Scientist: The target is a putative pterin-4-alpha-carbinolamine dehydratase from Verrucomicrobiota, with this sequence: MACLAPITNGMIDSMTNTDAVSPSELAGFLETCSGWSQKESEICRTFQFQTFLKAIDFVQAVARVAEEAGHHPDISVHYNKVTLSLMTHSKGCLTTADFEVARRLNELVS

The starting nanobody, numbered sequentially along its chain, is: QVQLVETGGGLVQPGGSLRLSCTASGFTLIIYKETWYRQAPGKQRELVAVINIFLGTINYTDSVRGRFTISRDNTKNMVYLQMNSLKPEDTAVYYCNVNNSDSWGQGTQVTVSS

The two are predicted to dock like this:
Amino acid sequence: MACLAPITNGMIDSMTNTDAVSPSELAGFLETCSGWSQKESEICRTFQFQTFLKAIDFVQAVARVAEEAGHHPDISVHYNKVTLSLMTHSKGCLTTADFEVARRLNELVS
Amino acid sequence: QVQLVETGGGLVQPGGSLRLSCTASGFTLIIYKETWYRQAPGKQRELVAVINIFLGTINYTDSVRGRFTISRDNTKNMVYLQMNSLKPEDTAVYYCNVNNSDSWGQGTQVTVSS
């Protein structure tokens, strides 16, 4: 199900999920929430650490945030790099929940 | 339950120095961020200094940069704020915090007066 199916004009959109973020909301998020970028229907950020153990510690903190929010990123660990990817899988699109979690994840490194 | 205890405050003359300490206990999570805040009477609580352990970064508010130094002792789980060249405008209650938690200690009073 394509939640971000094109909402490119003012037409009543019978295919639009009302929970989906708009293109302007996504653009505003990407301007204000550092390090995140869009990949297809997801937002992603790669974090790099001095050591593998620091990366693993970070993953544990990410897990805590995700559990508290009830909303979980995909987590990929490659040595000292951690890539987090967010979307709302139950909706097939980005929602404000993805943005809220991303902001909390940025607080871990700010 | 998290408990934070700030110590080391006191009355000091302008230009003097103080070293604040923060002890955190009851913490079951990895500590990754340690922060000092201060609040002067009638003002909002403001950030003073932060250590982010994940990135190994340290930041200061502009008014204290070059005068204050945040540091930590990993073996004792303690964080410090060395305050040099103190000014009357540094007068405030100083609080530490870990991981941006909602838990706060009572703070430690710093008074800079001649």
């Amino acid at each position: 199900m394509a939640c971000l199916a094109p909402i490119t004009n003012g037409m009543i959109d019978s295919m639009t999920n009302t929970d989906a973020v708009s293109p302007s909301e996504l653009a505003g998020f990407l301007e204000t929430c550092s390090g995140w970028s869009q990949k297809e229907s997801e937002i992603c950020r790669t974090f790099q650490f001095q050591t593998f153990l620091k990366a693993i510690d970070f993953v544990q903190a990410v897990a805590r945030v995700a559990e508290e929010a009830g909303h979980h990123p995909d987590i990929s660990v490659h040595y000292n790099k951690v890539t987090l990817s967010l979307m709302t899988h139950s909706k097939g699109c980005l929602t404000t929940a993805d943005f809220e979690v991303a902001r909390r994840l940025n607080e871990l490194v700010s | 339950q998290v408990q934070l205890v700030e110590t080391g405050g006191g009355l000091v003359q302008p230009g003097g120095s103080l070293r604040l300490s923060c002890t955190a206990s009851g913490f079951t999570l990895i500590i990754y961020k340690e922060t000092w805040y201060r609040q002067a009477p009638g003002k909002q609580r403001e950030l003073v200094a932060v250590i982010n352990i994940f990135l190994g970064t340290i930041n200061y508010t502009d008014s204290v940069r070059g005068r204050f130094t945040i540091s930590r002792d990993n073996t004792k789980n303690m964080v410090y704020l060395q305050m040099n060249s103190l000014k009357p405008e540094d007068t405030a209650v100083y609080y530490c915090n870990v991981n941006n938690s909602d838990s706060w200690g009572q703070g430690t009073q710093v008074t800079v007066s001649s």

Colleague: All the structures and binding effects we discuss are computed rather than measured.

Scientist: Does Y32H+F54G weaken or strengthen the binder's grip on the target?

Colleague: It weakens it greatly, by prediction, and no reliable pose emerges. In the starting binder, Tyr32 in CDR1 rests on the target's Leu108, while Phe54 in CDR2 lies against the target's Phe49, Asp57, Phe58, Ala61 and Leu108. Glycine has nothing to cover that mostly hydrophobic patch, and histidine is a smaller, more polar ring than tyrosine, so either change could be responsible.

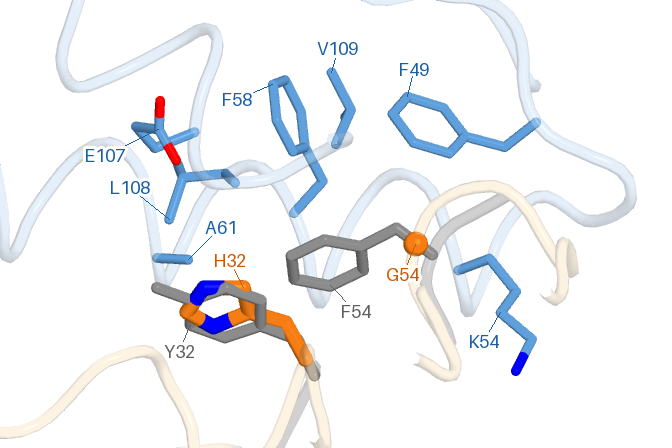
Y32H+F54G is laid onto the earlier pose near the target's Phe49, Phe58 and Leu108, with old side chains gray, new ones orange and target residues blue. Only one of the repeated predictions is pictured each time, with dashes for its possible hydrogen bonds; the discussion ignores those that don't recur across predictions.

Scientist: Does K33R+V50K reduce the binder's affinity?

Colleague: No, it raises the predicted affinity, and this mutant becomes the current lead. In CDR1, Arg33 keeps lysine's salt bridge to the target's Glu107 and hydrogen bond to Ser110, though not its bond to the Glu107 backbone. In CDR2, Lys50 only grazes the target's Ser110, as valine did, and the binder's Ile30 loses contact with the target's Asp57. Added positive charge may suit the area around Glu107, but the contacts don't explain the gain or credit either mutation.

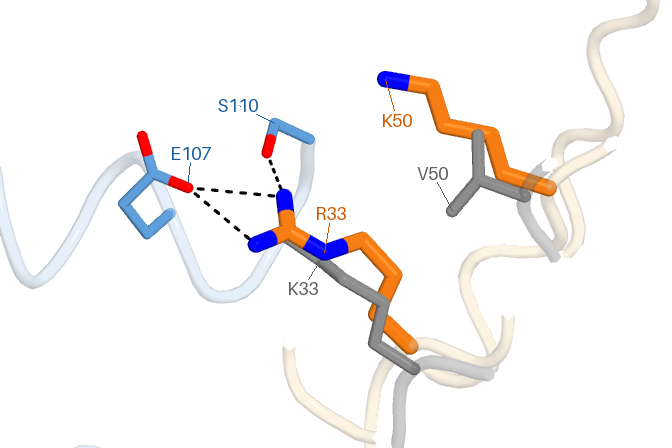
K33R+V50K is shown with the target's Glu107 and Ser110.

Scientist: What's the effect of T28S+F54H on binding?

Colleague: Negative, and strongly so in the prediction, which finds no dependable pose. The binder's Thr28, in CDR1, only brushes the target's Arg64, so losing its methyl group seems minor. I suspect position 54 more, since histidine keeps a ring but brings polar nitrogens to a largely nonpolar surface.

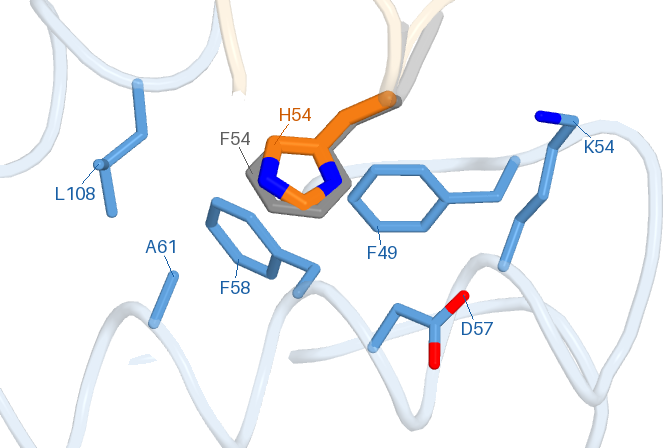
F54H is shown among the target's Phe49, Asp57, Phe58, Ala61 and Leu108.

Scientist: Does the L29W+F54H mutant hold onto the target as well as the current lead?

Colleague: No, it is predicted to hold far less well, again without a credible pose. Tryptophan adds bulk in CDR1, where Leu29 packs against the target's Arg64. However, both mutants carrying His54 fare badly with different partners, which points toward the histidine without isolating it.

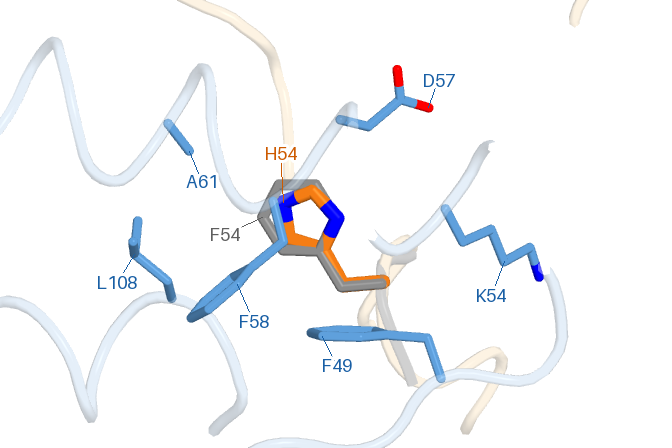
F54H is shown with the target's Phe49, Lys54, Phe58 and Leu108.

Scientist: What does R33Y do to the strength of the complex?

Colleague: It weakens the modelled complex sharply, leaving the pose uncertain. The binder's Arg33 pairs with the target's Glu107 and hydrogen-bonds to Ser110. Tyrosine cannot form that salt bridge, and its rigid ring may fit poorly where a flexible chain lay.

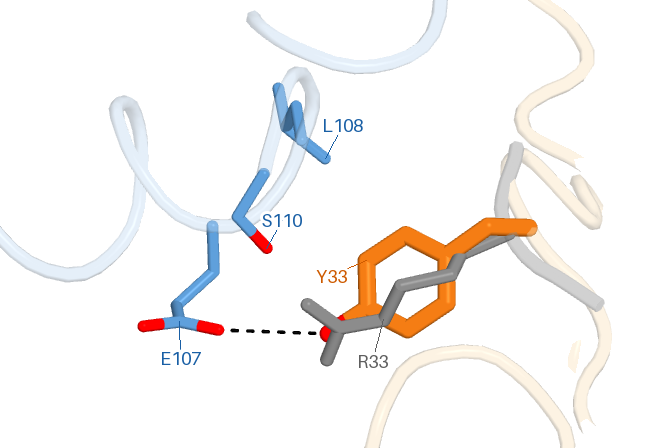
R33Y is shown beside the target's Glu107, Leu108 and Ser110.

Scientist: Does L29G loosen or tighten the grip?

Colleague: It tightens the predicted grip, so we carry it forward in the current lead. The binder's Leu29 packed against Arg64 on a target helix, whereas Gly29 hardly reaches it. Less contact doesn't explain an improvement, though CDR1 may settle more comfortably without the leucine.

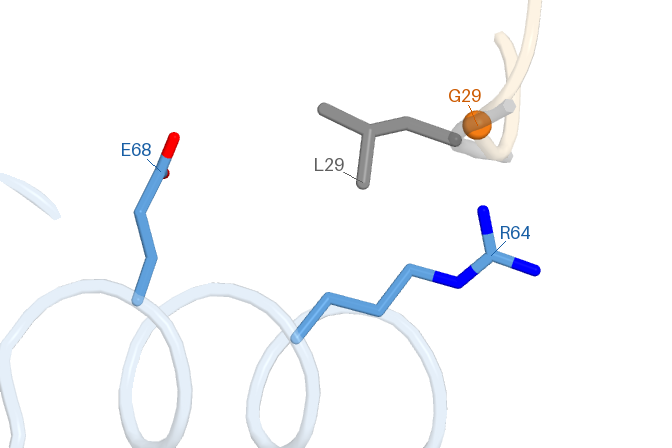
L29G is shown near the target's Arg64 and Glu68.

Scientist: Does F54K+L55Y lower the affinity?

Colleague: Yes, the expected affinity drops steeply, and the binder can't be placed with confidence. Lysine brings a charge to the hydrophobic patch that the binder's Phe54 covered. Next door, tyrosine is bulkier and more polar than Leu55, which sat against the target's Phe49 and Val109. Either could disturb the packing of CDR2.

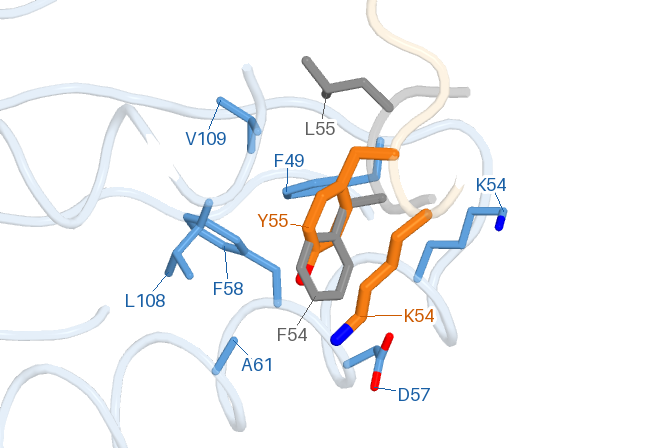
F54K+L55Y is shown with the target's Phe49, Phe58, Leu108 and Val109.

Scientist: What's the effect of Y32L+N100Q?

Colleague: Negative, by a wide predicted margin, with no trustworthy pose. The binder's Tyr32 lies across the target's Glu107 and Leu108, and leucine offers hydrophobicity without that broad, flat face. Asn100, in CDR3, has no lasting contact with the target, so losing the tyrosine is the likelier cause, although the two changes aren't separated.

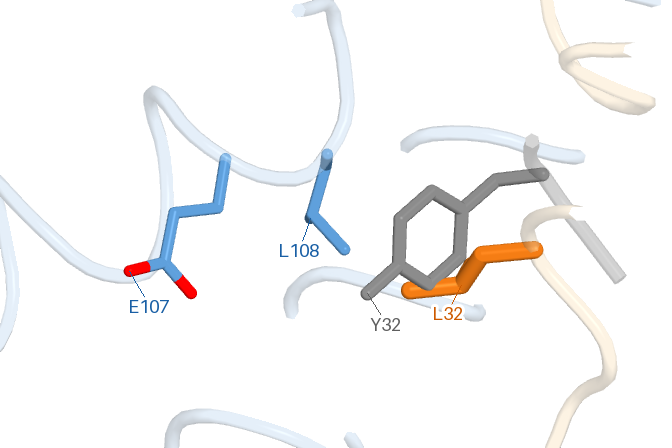
Y32L is shown against the target's Glu107 and Leu108.

Scientist: Does the T28E mutant hold on as well as the current lead?

Colleague: Yes, about as well in the prediction, and the lead keeps its threonine. The binder's Thr28 only skims the target's Arg64. Glutamate could in principle pair with that arginine, but it makes no persistent contact, and a nearby opposite charge doesn't guarantee a salt bridge.

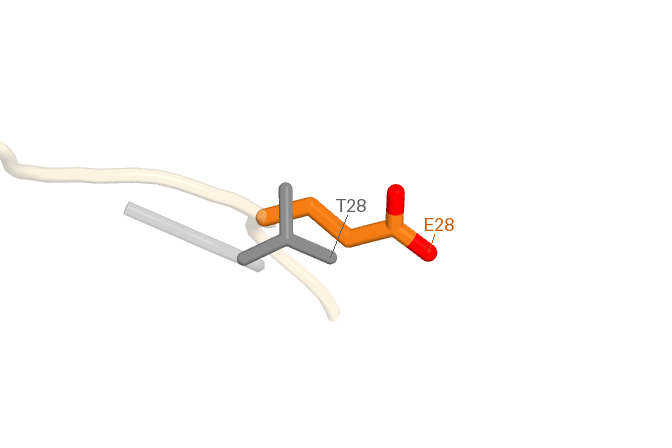
T28E is shown with no target residue close enough to be drawn.

Scientist: What does N52R+F54V do to the complex?

Colleague: It weakens it severely in the prediction, and the pose shifts. In CDR2, Asn52 hydrogen-bonded to the target's backbone at Leu108 and Ser110 and touched Val109, while Arg52 just leans on Ser110. Val54 reaches only the target's Phe58, a remnant of phenylalanine's patch. The binder's Arg33 loses its bonds to Glu107 and Ser110, and its Ile53 loses a backbone hydrogen bond to the target's Lys54. New contacts from the binder's Ile30 to Leu108 and Tyr32 to Glu107 apparently don't compensate.

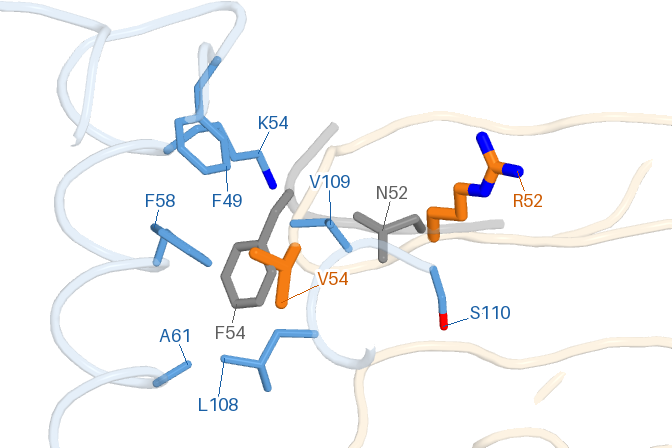
N52R+F54V is shown with the target's Phe58, Leu108, Val109 and Ser110.

Scientist: Does R33E strengthen or weaken the grip?

Colleague: It weakens the computed grip. The binder's Glu33 makes only glancing contact with the target's Glu107 and Ser110, where arginine had a salt bridge and a hydrogen bond, and repulsion between the glutamates is plausible. The binder's Asn52 also loses its bond to the Ser110 backbone, although Ile30 regains the target's Asp57. Tyrosine cost more here, so charge probably isn't the whole story.

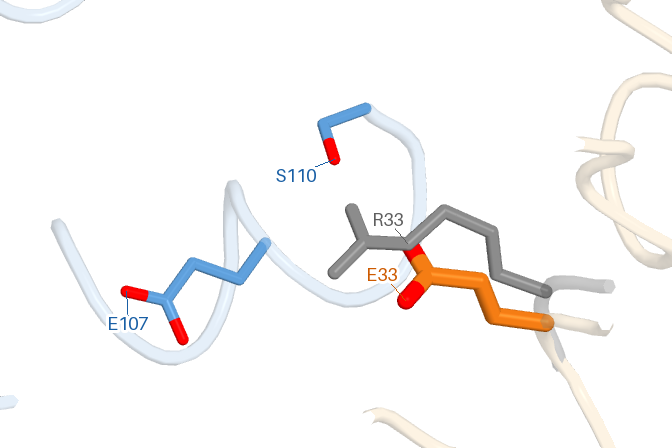
R33E is shown with the target's Glu107 and Ser110.

Scientist: Does G29N reduce the affinity?

Colleague: No, the predicted affinity stays about the same, and the current lead keeps glycine. The binder's Asn29 hydrogen-bonds to the target's Arg64, which Gly29 scarcely touched. Such a bond may bring little net gain because both partners give up bonds to water.

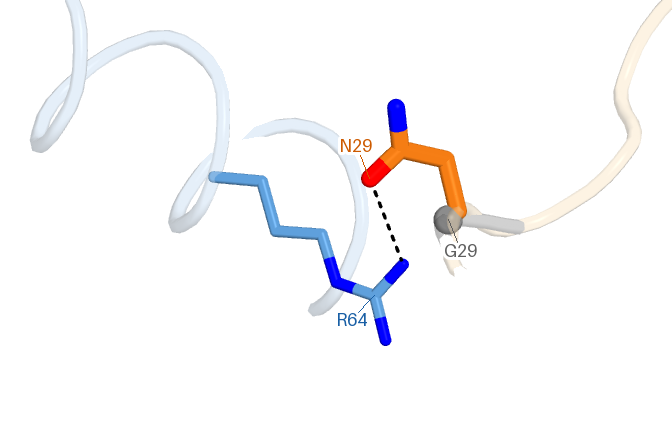
G29N is shown next to the target's Arg64.

Scientist: And, the effect of G29N+R33P?

Colleague: Negative, heavily so by prediction, and no convincing pose is found. G29N alone was neutral, which implicates the proline. It cannot reproduce the bonds from the binder's Arg33 to the target's Glu107 and Ser110, and its constrained backbone may distort the end of CDR1.

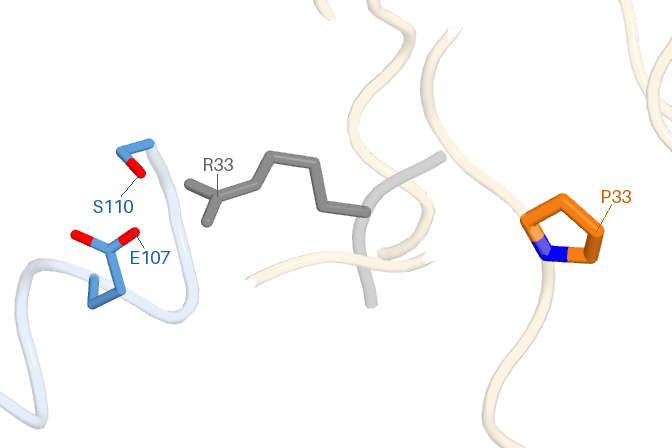
R33P is laid onto the earlier pose beside the target's Glu107 and Ser110.

Scientist: Does N52R on its own hold the target as well as before?

Colleague: Yes, and even better in the prediction, making it the current lead. The binder's Arg52 packs against the target's Ser110, giving up asparagine's backbone bonds and its contact with Val109. The binder's Arg33 loses its salt bridge and hydrogen bond, and Phe54 loses the target's Phe49, while Ile30 gains Leu108. That added hydrophobic packing may help, but the contacts don't fully explain the gain. The result does suggest that valine caused the trouble in N52R+F54V.

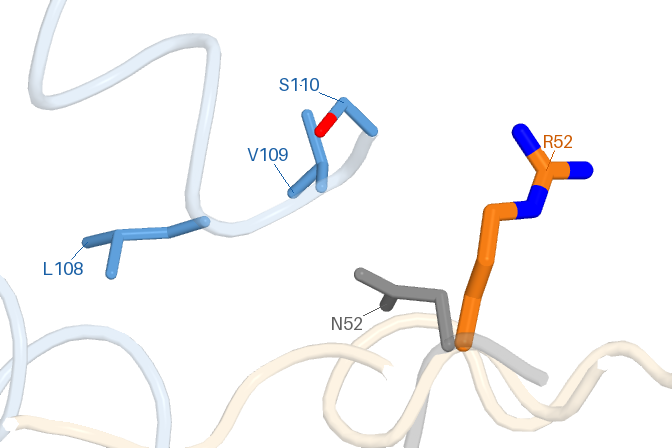
N52R is shown with the target's Leu108, Val109 and Ser110.

Scientist: What does Y32N do to the strength of the complex?

Colleague: It weakens the predicted complex greatly. The binder's Asn32 still touches the target's Leu108 and even hydrogen-bonds to the Glu107 backbone, whereas tyrosine packed against both residues. A small amide apparently can't replace the ring's broad surface, consistent with the poor showing of the mutants containing His32 or Leu32.

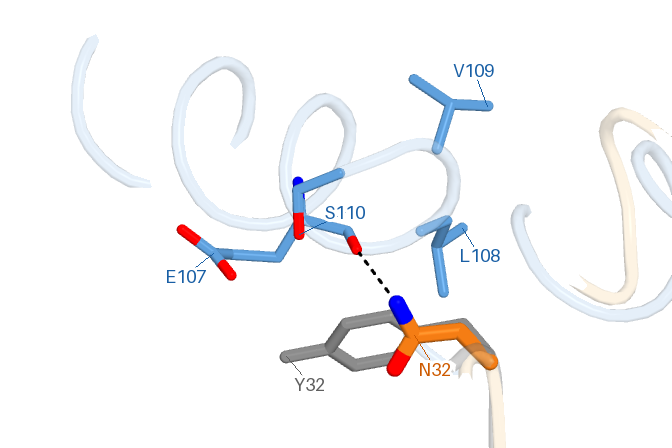
Y32N is shown with the target's Glu107, Leu108, Val109 and Ser110.

Scientist: Does F54I+L55F weaken or strengthen the grip?

Colleague: It weakens it drastically in the prediction, with no well-defined pose. The binder's Phe54 covered the target's Asp57, Phe58, Ala61 and Leu108, while Leu55 packed against Phe49 and Val109 and made a backbone hydrogen bond to Gln50. Both replacements are hydrophobic, so shape seems to matter at one or both positions.

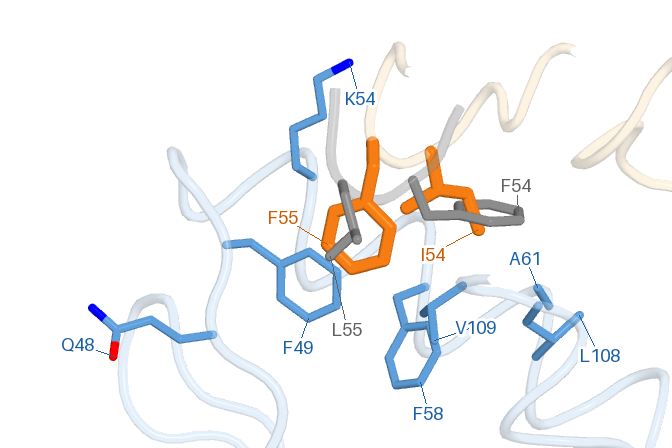
F54I+L55F is shown with the target's Phe49, Phe58, Leu108 and Val109.

Scientist: Does L55G cut the affinity?

Colleague: Yes, the computed affinity falls a long way. The binder's Gly55 keeps none of leucine's contacts with the target's Phe49, Val109 and Gln50. Its neighbor Ile53 loses the backbone bond to the target's Lys54, although Arg52 gains a bond to the Ser110 backbone. Leucine probably both covers hydrophobic surface and steadies CDR2.

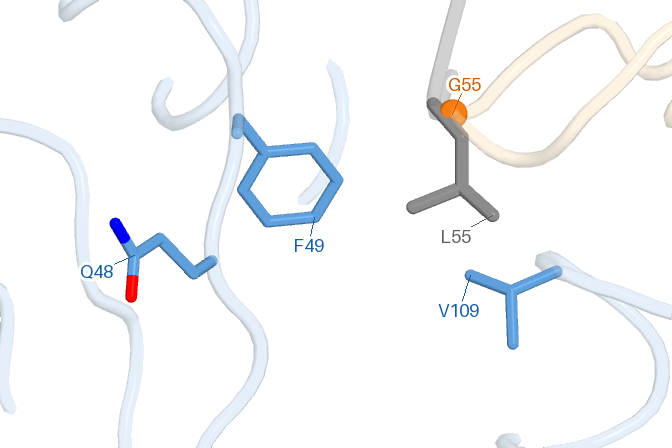
L55G is shown near the target's Gln48, Phe49 and Val109.

Scientist: What's the effect of I30L?

Colleague: Negative, according to the prediction. In CDR1, Ile30 contacts the target's Ala61, Arg64 and Leu108, while leucine keeps Ala61 and Arg64 but misses Leu108. These side chains are the same size, so isoleucine's branch near the backbone probably gives the better fit.

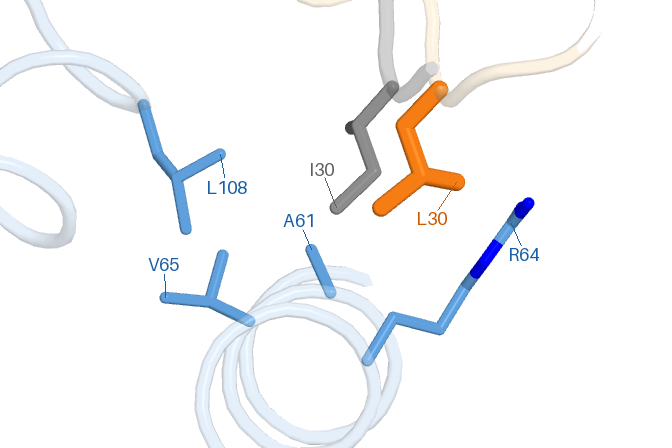
I30L is shown with the target's Ala61, Arg64, Val65 and Leu108.

Scientist: Does the G29W mutant hold on as well as the current lead?

Colleague: Yes, about equally well by prediction, so glycine stays. The binder's Gly29 makes a backbone hydrogen bond to the target's Arg64 in this lead, whereas Trp29 spreads over Arg64, Val65 and Glu68. The binder's Thr28 picks up a backbone bond to Arg64, and Arg33 regains its bond to the target's Ser110. The extra contacts bring no clear benefit, but there is evidently room for a large residue, so size alone is unlikely to explain why leucine did worse.

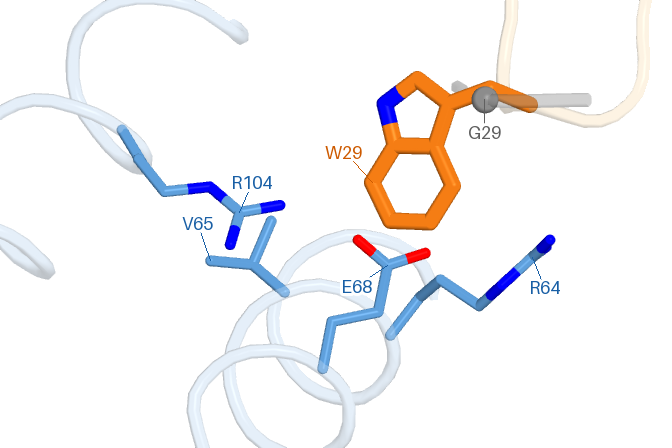
G29W is shown with the target's Arg64, Val65, Glu68 and Arg104.

Scientist: Which design comes out best overall?

Colleague: The one carrying L29G+K33R+V50K+N52R, which has a confidently modelled interface and is predicted to bind far better than the start: QVQLVETGGGLVQPGGSLRLSCTASGFTGIIYRETWYRQAPGKQRELVAKIRIFLGTINYTDSVRGRFTISRDNTKNMVYLQMNSLKPEDTAVYYCNVNNSDSWGQGTQVTVSS

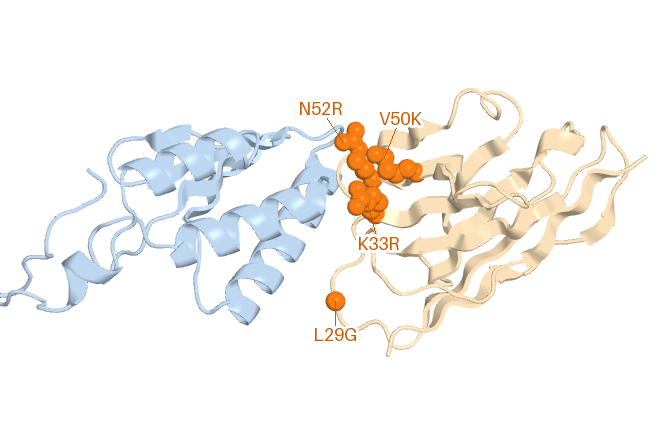
The final complex is shown with the target pale blue, the binder pale orange and side chains that differ from the start as orange spheres.

Scientist: So what does this target want from a binder?

Colleague: The predictions favor closely fitted hydrophobic packing. The binder's Phe54 covers the target's helical Asp57, Phe58, Ala61 and Leu108, with Leu55 against Phe49 and Val109. Backbone hydrogen bonds from the binder's Ile53 and Leu55 to the target's Lys54 and Gln50 support that patch. In CDR1, the predictions prefer Tyr32's ring over the target's Glu107 and Leu108, and Ile30's branching against Ala61, Arg64 and Leu108.

Beside the target's Ser110, they favor arginine at binder positions 33 and 52, even without a salt bridge to Glu107, though Arg33's gain is never separated from Lys50's. Binder position 28 tolerates glutamate, and position 29 takes glycine, asparagine or tryptophan.

They argue against tyrosine, glutamate or proline at binder position 33, leucine at 29 or 30, and shrinking Tyr32 or Leu55. Every mutant that replaces Phe54 is also predicted to bind far worse, although each carries a second mutation.